User: The target is the peptidase C39-like domain-containing protein from Marispirochaeta aestuarii.

Target sequence: MPPILRPTTRHQGAAVIKGTPYWNDPYRYYTQVNNALEEVLRRYKAEESAVTCGPTTAINCLASIGAEIDTLTPAGWSPQPEDVLTLWFHDQRNWPVLSEVRKETRPDDTKYSPHEVPQYYPTAVKEVFGVECVFRWIFDFQEIADIVSSGRAVQIAKKKPGHYIAVVAYDDFTEQLIINDPYPQFYVNNNGFNQHLSKHEYSFNIQPYAIIYGEGK

Starting binder: MERERELMLRFLRVVKKYLSPEQLARFILDMAREIVGSGEEIGRELADRLVFMFLEVAEEVEEE

Predicted starting complex, target first:
């Protein structure tokens, strides 16, 4: 009998990686450093868009699960979806509905912007894209790994620096999450696509909350 | 909530003296889990506010 087709090294385990439908598609990787809408550029240009990681992470999650995120203006062009979501958070007409999600409101708080508040994402994503997602307190690495292995994307936050990243797959062989980080400048080749997050780093540097994309109800 | 924040800060500064950075990170997660779990007793809204405040304070202490 021929030998069973199994990887002989740890780096040939593509069959053991489970994730969202499009976790391995580099054309579904979005960065926070290429904002194009004039209002977003005016607000965040000096910081290289370092503060828009929340909306851009949400887009990475949505794109990886195949959600429809393109919008079309009446003039027939499609703005970058991360810019659309960012501006939605900063439109004062939306702040009353965000206040119902959480008692405190921080839309012009110098400490936090509304797009930094994780509990706001289910409302914002549903209003802008019509896609359901949920906020959850999640304390265990394995729970994140199980969720993403089922084909759902997960938005999580680093503690240092405070920074959102998209979990799109799990490598069961190496016990690492596969992430799309919207800030590519953190990485040697200026590429935040399909980076790895170890179980140890998760327990040390990840906040115990998440937004989960890919469950309709 | 300013008083609660100050008490959390002082408490965590003392705890930090006895723990390694890795032990402190684990302690912070265990405390956050307990505060989230208190929602059935003190209400979900108050518990969530306390957890987020606690996590903010914990980040400040870890940076020191």
């Amino acid at each position: 009998m021929p030998p069973i087709l199994r990887p002989t090294t740890r780096h040939q385990g593509a069959a053991v990686i489970k994730g969202t439908p499009y976790w391995n598609d580099p054309y579904r990787y979005y960065t926070q450093v290429n904002n194009a809408l004039e209002e977003v550029l005016r607000r965040y240009k000096a910081e290289e868009s370092a503060v828009t990681c929340g909306p851009t992470t949400a887009i990475n999650c949505l794109a990886s699960i195949g959600a429809e995120i393109d919008t079309l203006t009446p003039a027939g062009w499609s703005p970058q979806p991360e810019d659309v979501l960012t501006l939605w958070f900063h439109d004062q007409r939306n702040w009353p509905v965000l206040s119902e999600v959480r008692k405190e409101t921080r839309p012009d708080d110098t400490k936090y912007s509304p797009h930094e508040v994780p509990q706001y994402y289910p409302t914002a994503v549903k209003e802008v894209f019509g896609v359901e997602c949920v906020f959850r307190w999640i304390f265990d690495f394995q729970e994140i790994a199980d969720i993403v292995s089922s084909g759902r994307a997960v938005q999580i936050a680093k503690k240092k620096p405070g920074h959102y990243i998209a979990v799109v797959a799990y490598d069961d062989f190496t016990e690492q999450l596969i992430i799309n980080d919207p800030y590519p400048q953190f990485y040697v080749n200026n590429n935040g696509f399909n980076q790895h997050l170890s179980k140890h780093e998760y327990s040390f540097n990840i906040q115990p909350y998440a937004i989960i994309y890919g469950e309709g109800k | 909530m300013e008083r609660e924040r100050e008490l959390m800060l002082r408490f965590l500064r003392v705890v930090k003296k006895y723990l390694s950075p890795e032990q402190l990170a684990r302690f912070i997660l265990d405390m956050a889990r307990e505060i989230v779990g208190s929602g059935e007793e003190i209400g979900r809204e108050l518990a969530d506010r306390l957890v987020f405040m606690f996590l903010e304070v914990a980040e400040e202490v870890e940076e020191e």

Expert: The structures here are modeled, so every effect on binding is a prediction rather than a measurement.

User: What do A25L, L55A and E59K do to the binder?

Expert: They are predicted to destabilize the complex greatly, leaving no reliable pose. Originally, Ala25 touches target Phe204, Leu55 rests against target Trp137, Pro208 and Tyr209, and Glu59 hydrogen-bonds to target Gln207. Crowding, lost hydrophobic contact or charge reversal could each contribute.

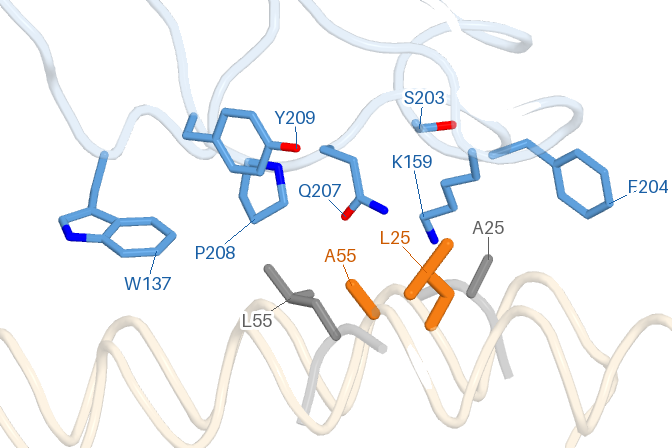
L55A and A25L overlaid on the earlier pose near target Trp137 and Phe204, with old side chains gray, new ones orange and target residues blue. Throughout, dashed lines are the polar contacts of just the one model drawn; the discussion ignores those that don't recur across predictions.

User: What about V15A, A25N and E59D?

Expert: This trial is predicted to stabilize the complex and becomes the working design. Asn25 keeps the contact with target Phe204 and adds hydrogen bonds to Lys159 and the Ser203 backbone. Asp59 still bonds to target Gln207, while position 15 makes no lasting contact. Binder Glu56 and Glu60 also engage target Lys111. Asn25 plausibly helps, though it changes alongside the others.

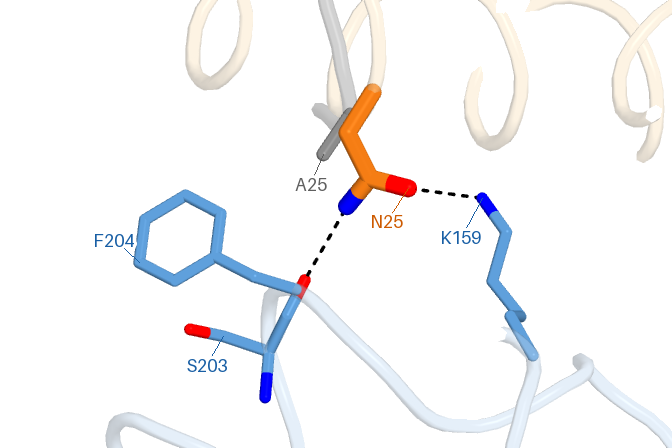
A25N beside target Lys159, Ser203 and Phe204.

User: How do F52V, D59Y and E60Q fare?

Expert: Severe destabilization is predicted, and the binder finds no dependable placement. Phe52, on its third helix, normally nestles among target Pro118, Gln119, Phe135, Trp137 and Tyr209, a pocket valine may underfill. The acids that bond to target Gln207 and Lys111 also disappear.

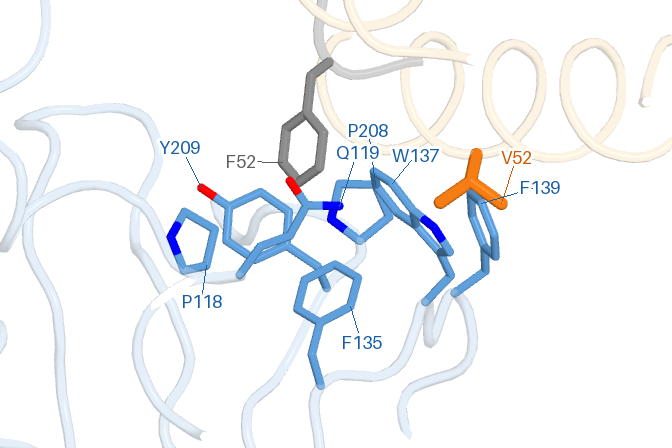
F52V superimposed on the earlier pose among target Pro118, Phe135, Trp137 and Tyr209.

User: And L29R, F52W and E62D?

Expert: Predicted stability is about the same, so the working design stays. Trp52 keeps most of the pocket contacts but loses target Phe135. Arg29 touches target Pro208 as leucine does, adding hydrogen bonds to Tyr202 and the backbone of Phe139 and Ile206. Asp62 pairs with target Lys160 instead of Lys159. The extra bonds bring no net gain.

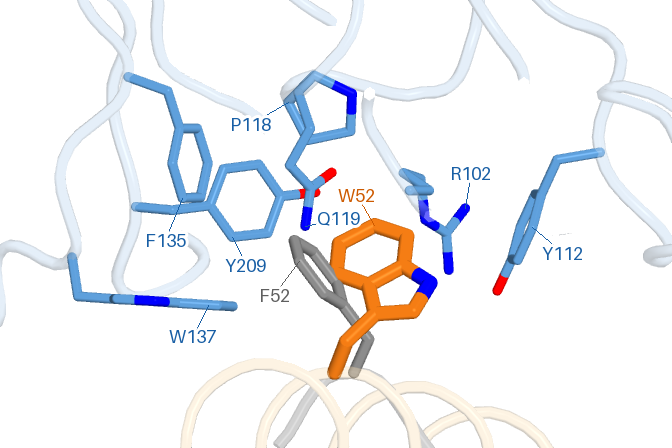
F52W with target Pro118, Phe135, Trp137 and Tyr209.

User: What happens with D48K and V51A?

Expert: The pair is predicted to destabilize the complex sharply. Asp48 lies against target Trp137 and hydrogen-bonds to it, whereas Lys48 only grazes Trp137 and Glu104. Ala51 retains valine's contact with the tryptophan. The lost bond is the likelier cause, since lysine's amine cannot accept hydrogen bonds.

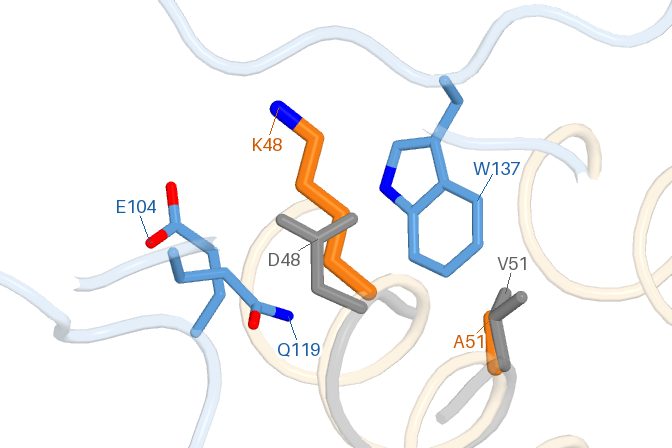
D48K and V51A near target Glu104 and Trp137.

User: What follows from E45Q and V51I?

Expert: The complex is predicted to be destabilized. Glu45 rests against target Lys103, but neutral Gln45 hardly reaches it. Ile51 still meets target Trp137, while binder Asp48 stops packing against that ring, perhaps crowded by the larger neighbor.

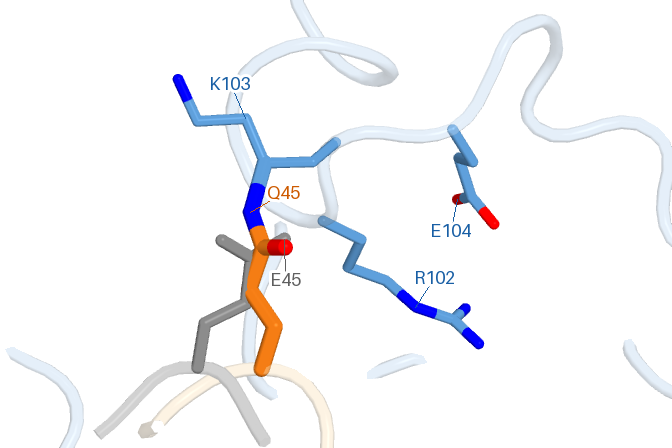
E45Q near target Arg102, Lys103 and Glu104.

User: Suppose the substitutions are V36W, E45Y and D48F.

Expert: They are predicted to destabilize the complex heavily, with no trustworthy pose. Val36, on the binder's second helix, ordinarily fits against target Trp137 and Phe139, where tryptophan may be too bulky. The other rings replace acids facing target Lys103 and Trp137.

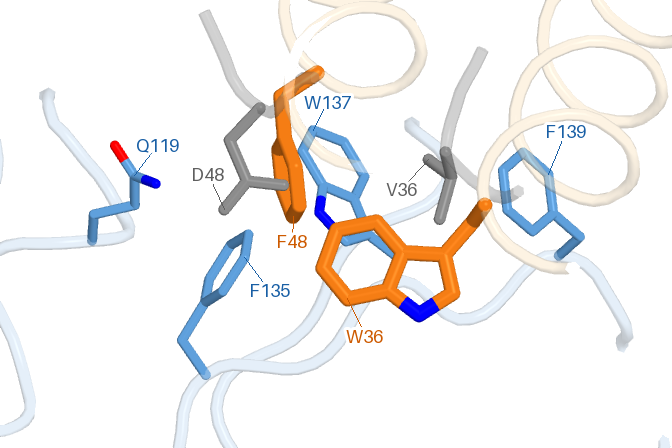
V36W and D48F overlaid on the earlier pose near target Trp137 and Phe139.

User: How about F52I and D59N?

Expert: A large loss of stability is predicted, again without a settled pose. Isoleucine is hydrophobic but lacks the flat ring that Phe52 presents to target Trp137 and Tyr209. Asparagine removes the charge facing target Gln207, so either substitution could be responsible.

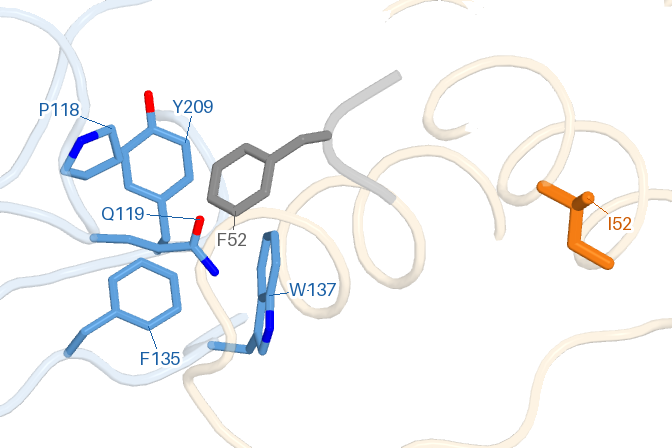
F52I superimposed on the earlier pose near target Phe135, Trp137 and Tyr209.

User: What do E22L, R33A and D59E do?

Expert: These are predicted to destabilize the complex markedly, and placement becomes uncertain. Glu22 normally touches target Phe204, while Arg33 lies along target Phe139 and forms a salt bridge with Asp140. Glu59 already bonds to target Gln207 in the starting design, which casts more suspicion on the other substitutions.

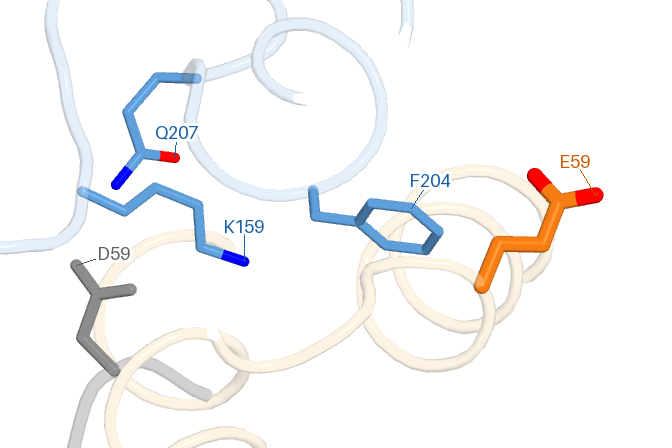
D59E overlaid on the earlier pose near target Lys159 and Gln207.

User: And R26T, R33F and F52W?

Expert: The prediction is essentially unchanged, and the working design stands. Phe33 keeps the contact with target Phe139 but gives up the Asp140 salt bridge, which seems dispensable here. Trp52 trades target Gln119 and Phe135 for Arg102 and Tyr112. Thr26 brushes target Phe204, where arginine has no persistent contact.

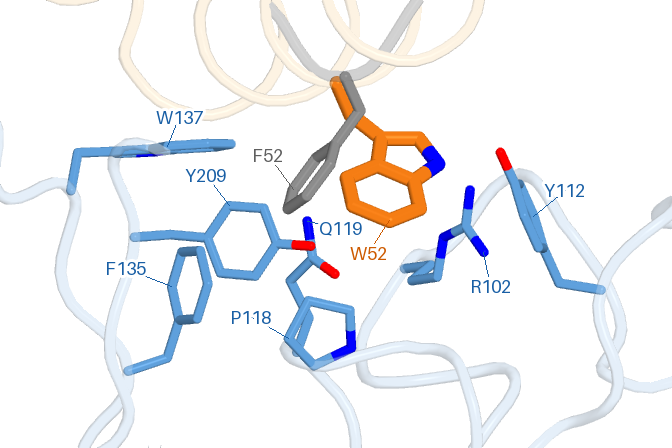
F52W among target Arg102, Tyr112, Trp137 and Tyr209.

User: What comes of R49A and V51A?

Expert: Together they are predicted to stabilize the complex, and both enter the working design. Ala49 touches target Glu104, whereas Arg49 has no stable partner, and Ala51 still meets target Trp137. Binder Glu45 gains a salt bridge to Lys103 and Phe52 reaches Arg102, although Glu56 and Glu60 let go of Lys111. Removing a bulky cation may let the helix settle against this largely basic loop. V51A's presence here also points to D48K as the earlier liability.

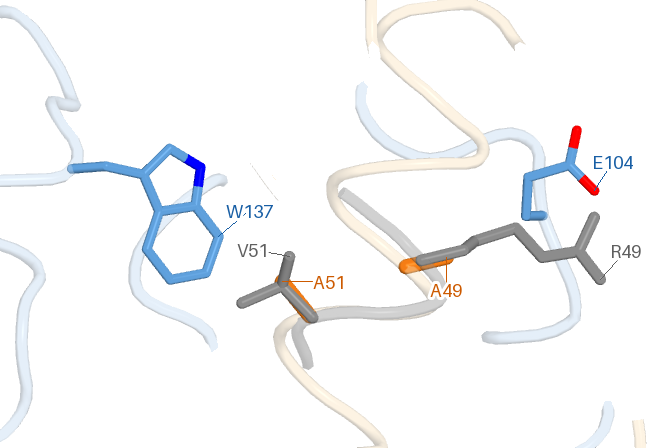
V51A and R49A beside target Trp137 and Glu104.

User: How do E45P, E56D and E63D compare?

Expert: Stability is predicted to hold roughly level, so none is kept. Pro45 exchanges the salt bridge with target Lys103 for contact with Glu104, suggesting that bridge is optional. Asp56 preserves the hydrogen bond to target Tyr112 but approaches the like-charged Asp109. Asp63, like glutamate, pairs with target Lys160.

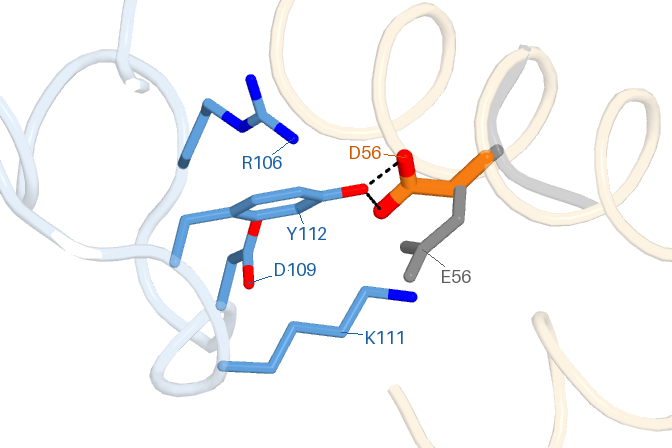
E56D near target Asp109, Lys111 and Tyr112.

User: What about E45D and A51L?

Expert: This combination is predicted to destabilize the complex. The shorter Asp45 loses the salt bridge and only skims target Lys103 and Glu104, while Leu51 maintains contact with target Trp137. Since the proline variant manages without that bridge, bulk at 51 is a plausible cause, echoing the isoleucine trial.

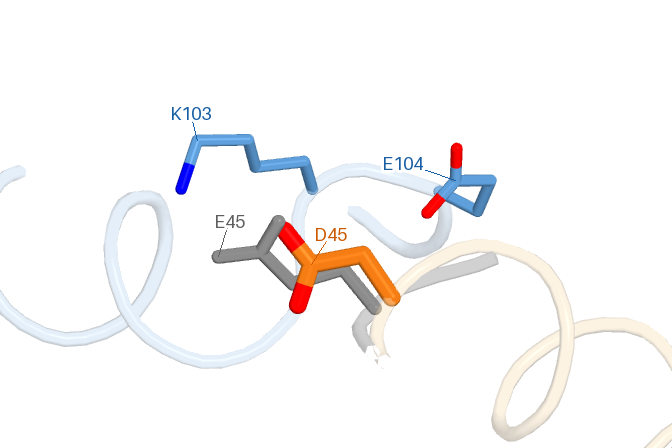
E45D beside target Lys103 and Glu104.

User: And E56D, E62M and E63D?

Expert: No appreciable change is predicted, and the working design remains. Asp56 holds the hydrogen bond to target Tyr112, though it no longer packs there, and Asp63 stays paired with target Lys160. Met62 abandons the salt bridge to target Lys159, apparently at little cost.

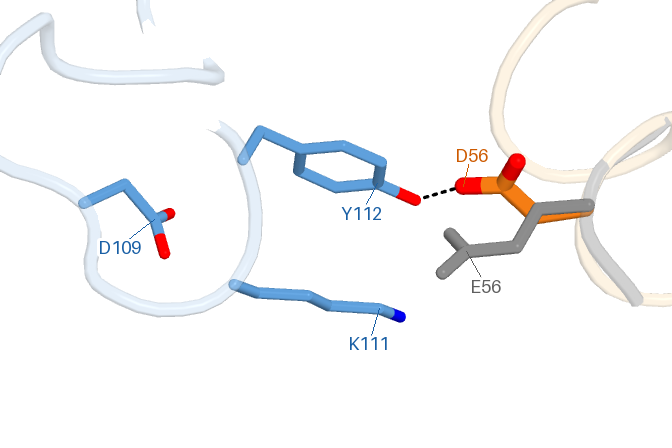
E56D with target Asp109, Lys111 and Tyr112.

User: What happens with M1D, R33D and D59E?

Expert: Strong destabilization of the complex is predicted, and the binder shifts. Asp33 still touches target Phe139 but loses the bridge to Asp140, which it may repel. Glu59 makes only glancing contact with target Gln207 and Lys159, and binder Glu45 and Glu62 lose their salt bridges. Position 1 has no lasting target contact either way.

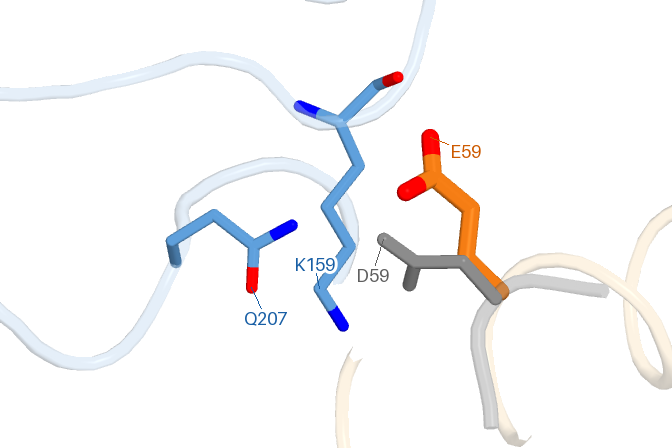
D59E near target Lys159 and Gln207.

User: How do R33W and D48R fare?

Expert: They are predicted to destabilize the complex drastically, leaving no credible pose. Trp33 cannot reproduce the salt bridge with target Asp140, but neither can the tolerated phenylalanine. Arg48, like lysine, puts a cation in place of the acid bonded to target Trp137, making it the stronger suspect.

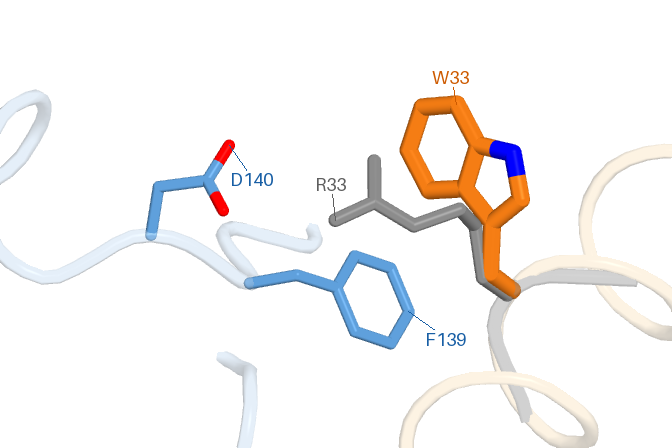
R33W superimposed on the earlier pose near target Phe139 and Asp140.

User: Which design is best overall, and what does this target want?

Expert: The best carries V15A, A25N, R49A, V51A and E59D, and is predicted to form a more stable complex than the starting binder.

Final binder: MERERELMLRFLRVAKKYLSPEQLNRFILDMAREIVGSGEEIGRELADALAFMFLEVADEVEEE

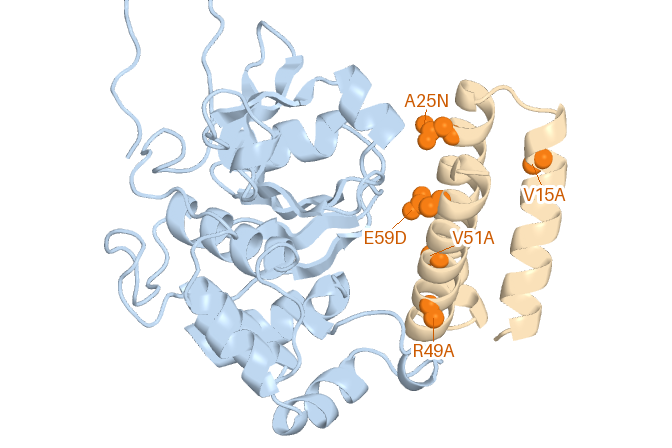
The whole final complex, with the target pale blue, the binder pale orange and the changed side chains as orange spheres.

The predictions favor a hydrophobic center around target Trp137, Phe139, Pro208 and Tyr209. The binder supplies an aromatic ring at 52, preferably phenylalanine with tryptophan tolerated, supported by Leu29, Val36 and Leu55. Small side chains at 49 and 51 appear to suit the close approach to the target.

Around that center, they favor Asp48 bonding to target Trp137, Asn25 to Lys159 and Ser203, Asp59 to Gln207, and an acid at 56 to Tyr112. Position 33 takes arginine or phenylalanine against target Phe139, while the outer salt bridges from 45 and 62 look more negotiable.

The modeled results argue against cations at 48, valine or isoleucine at 52, bulk at 36 or 51, and an acid at 33. Because every trial combines substitutions, these preferences remain inferences.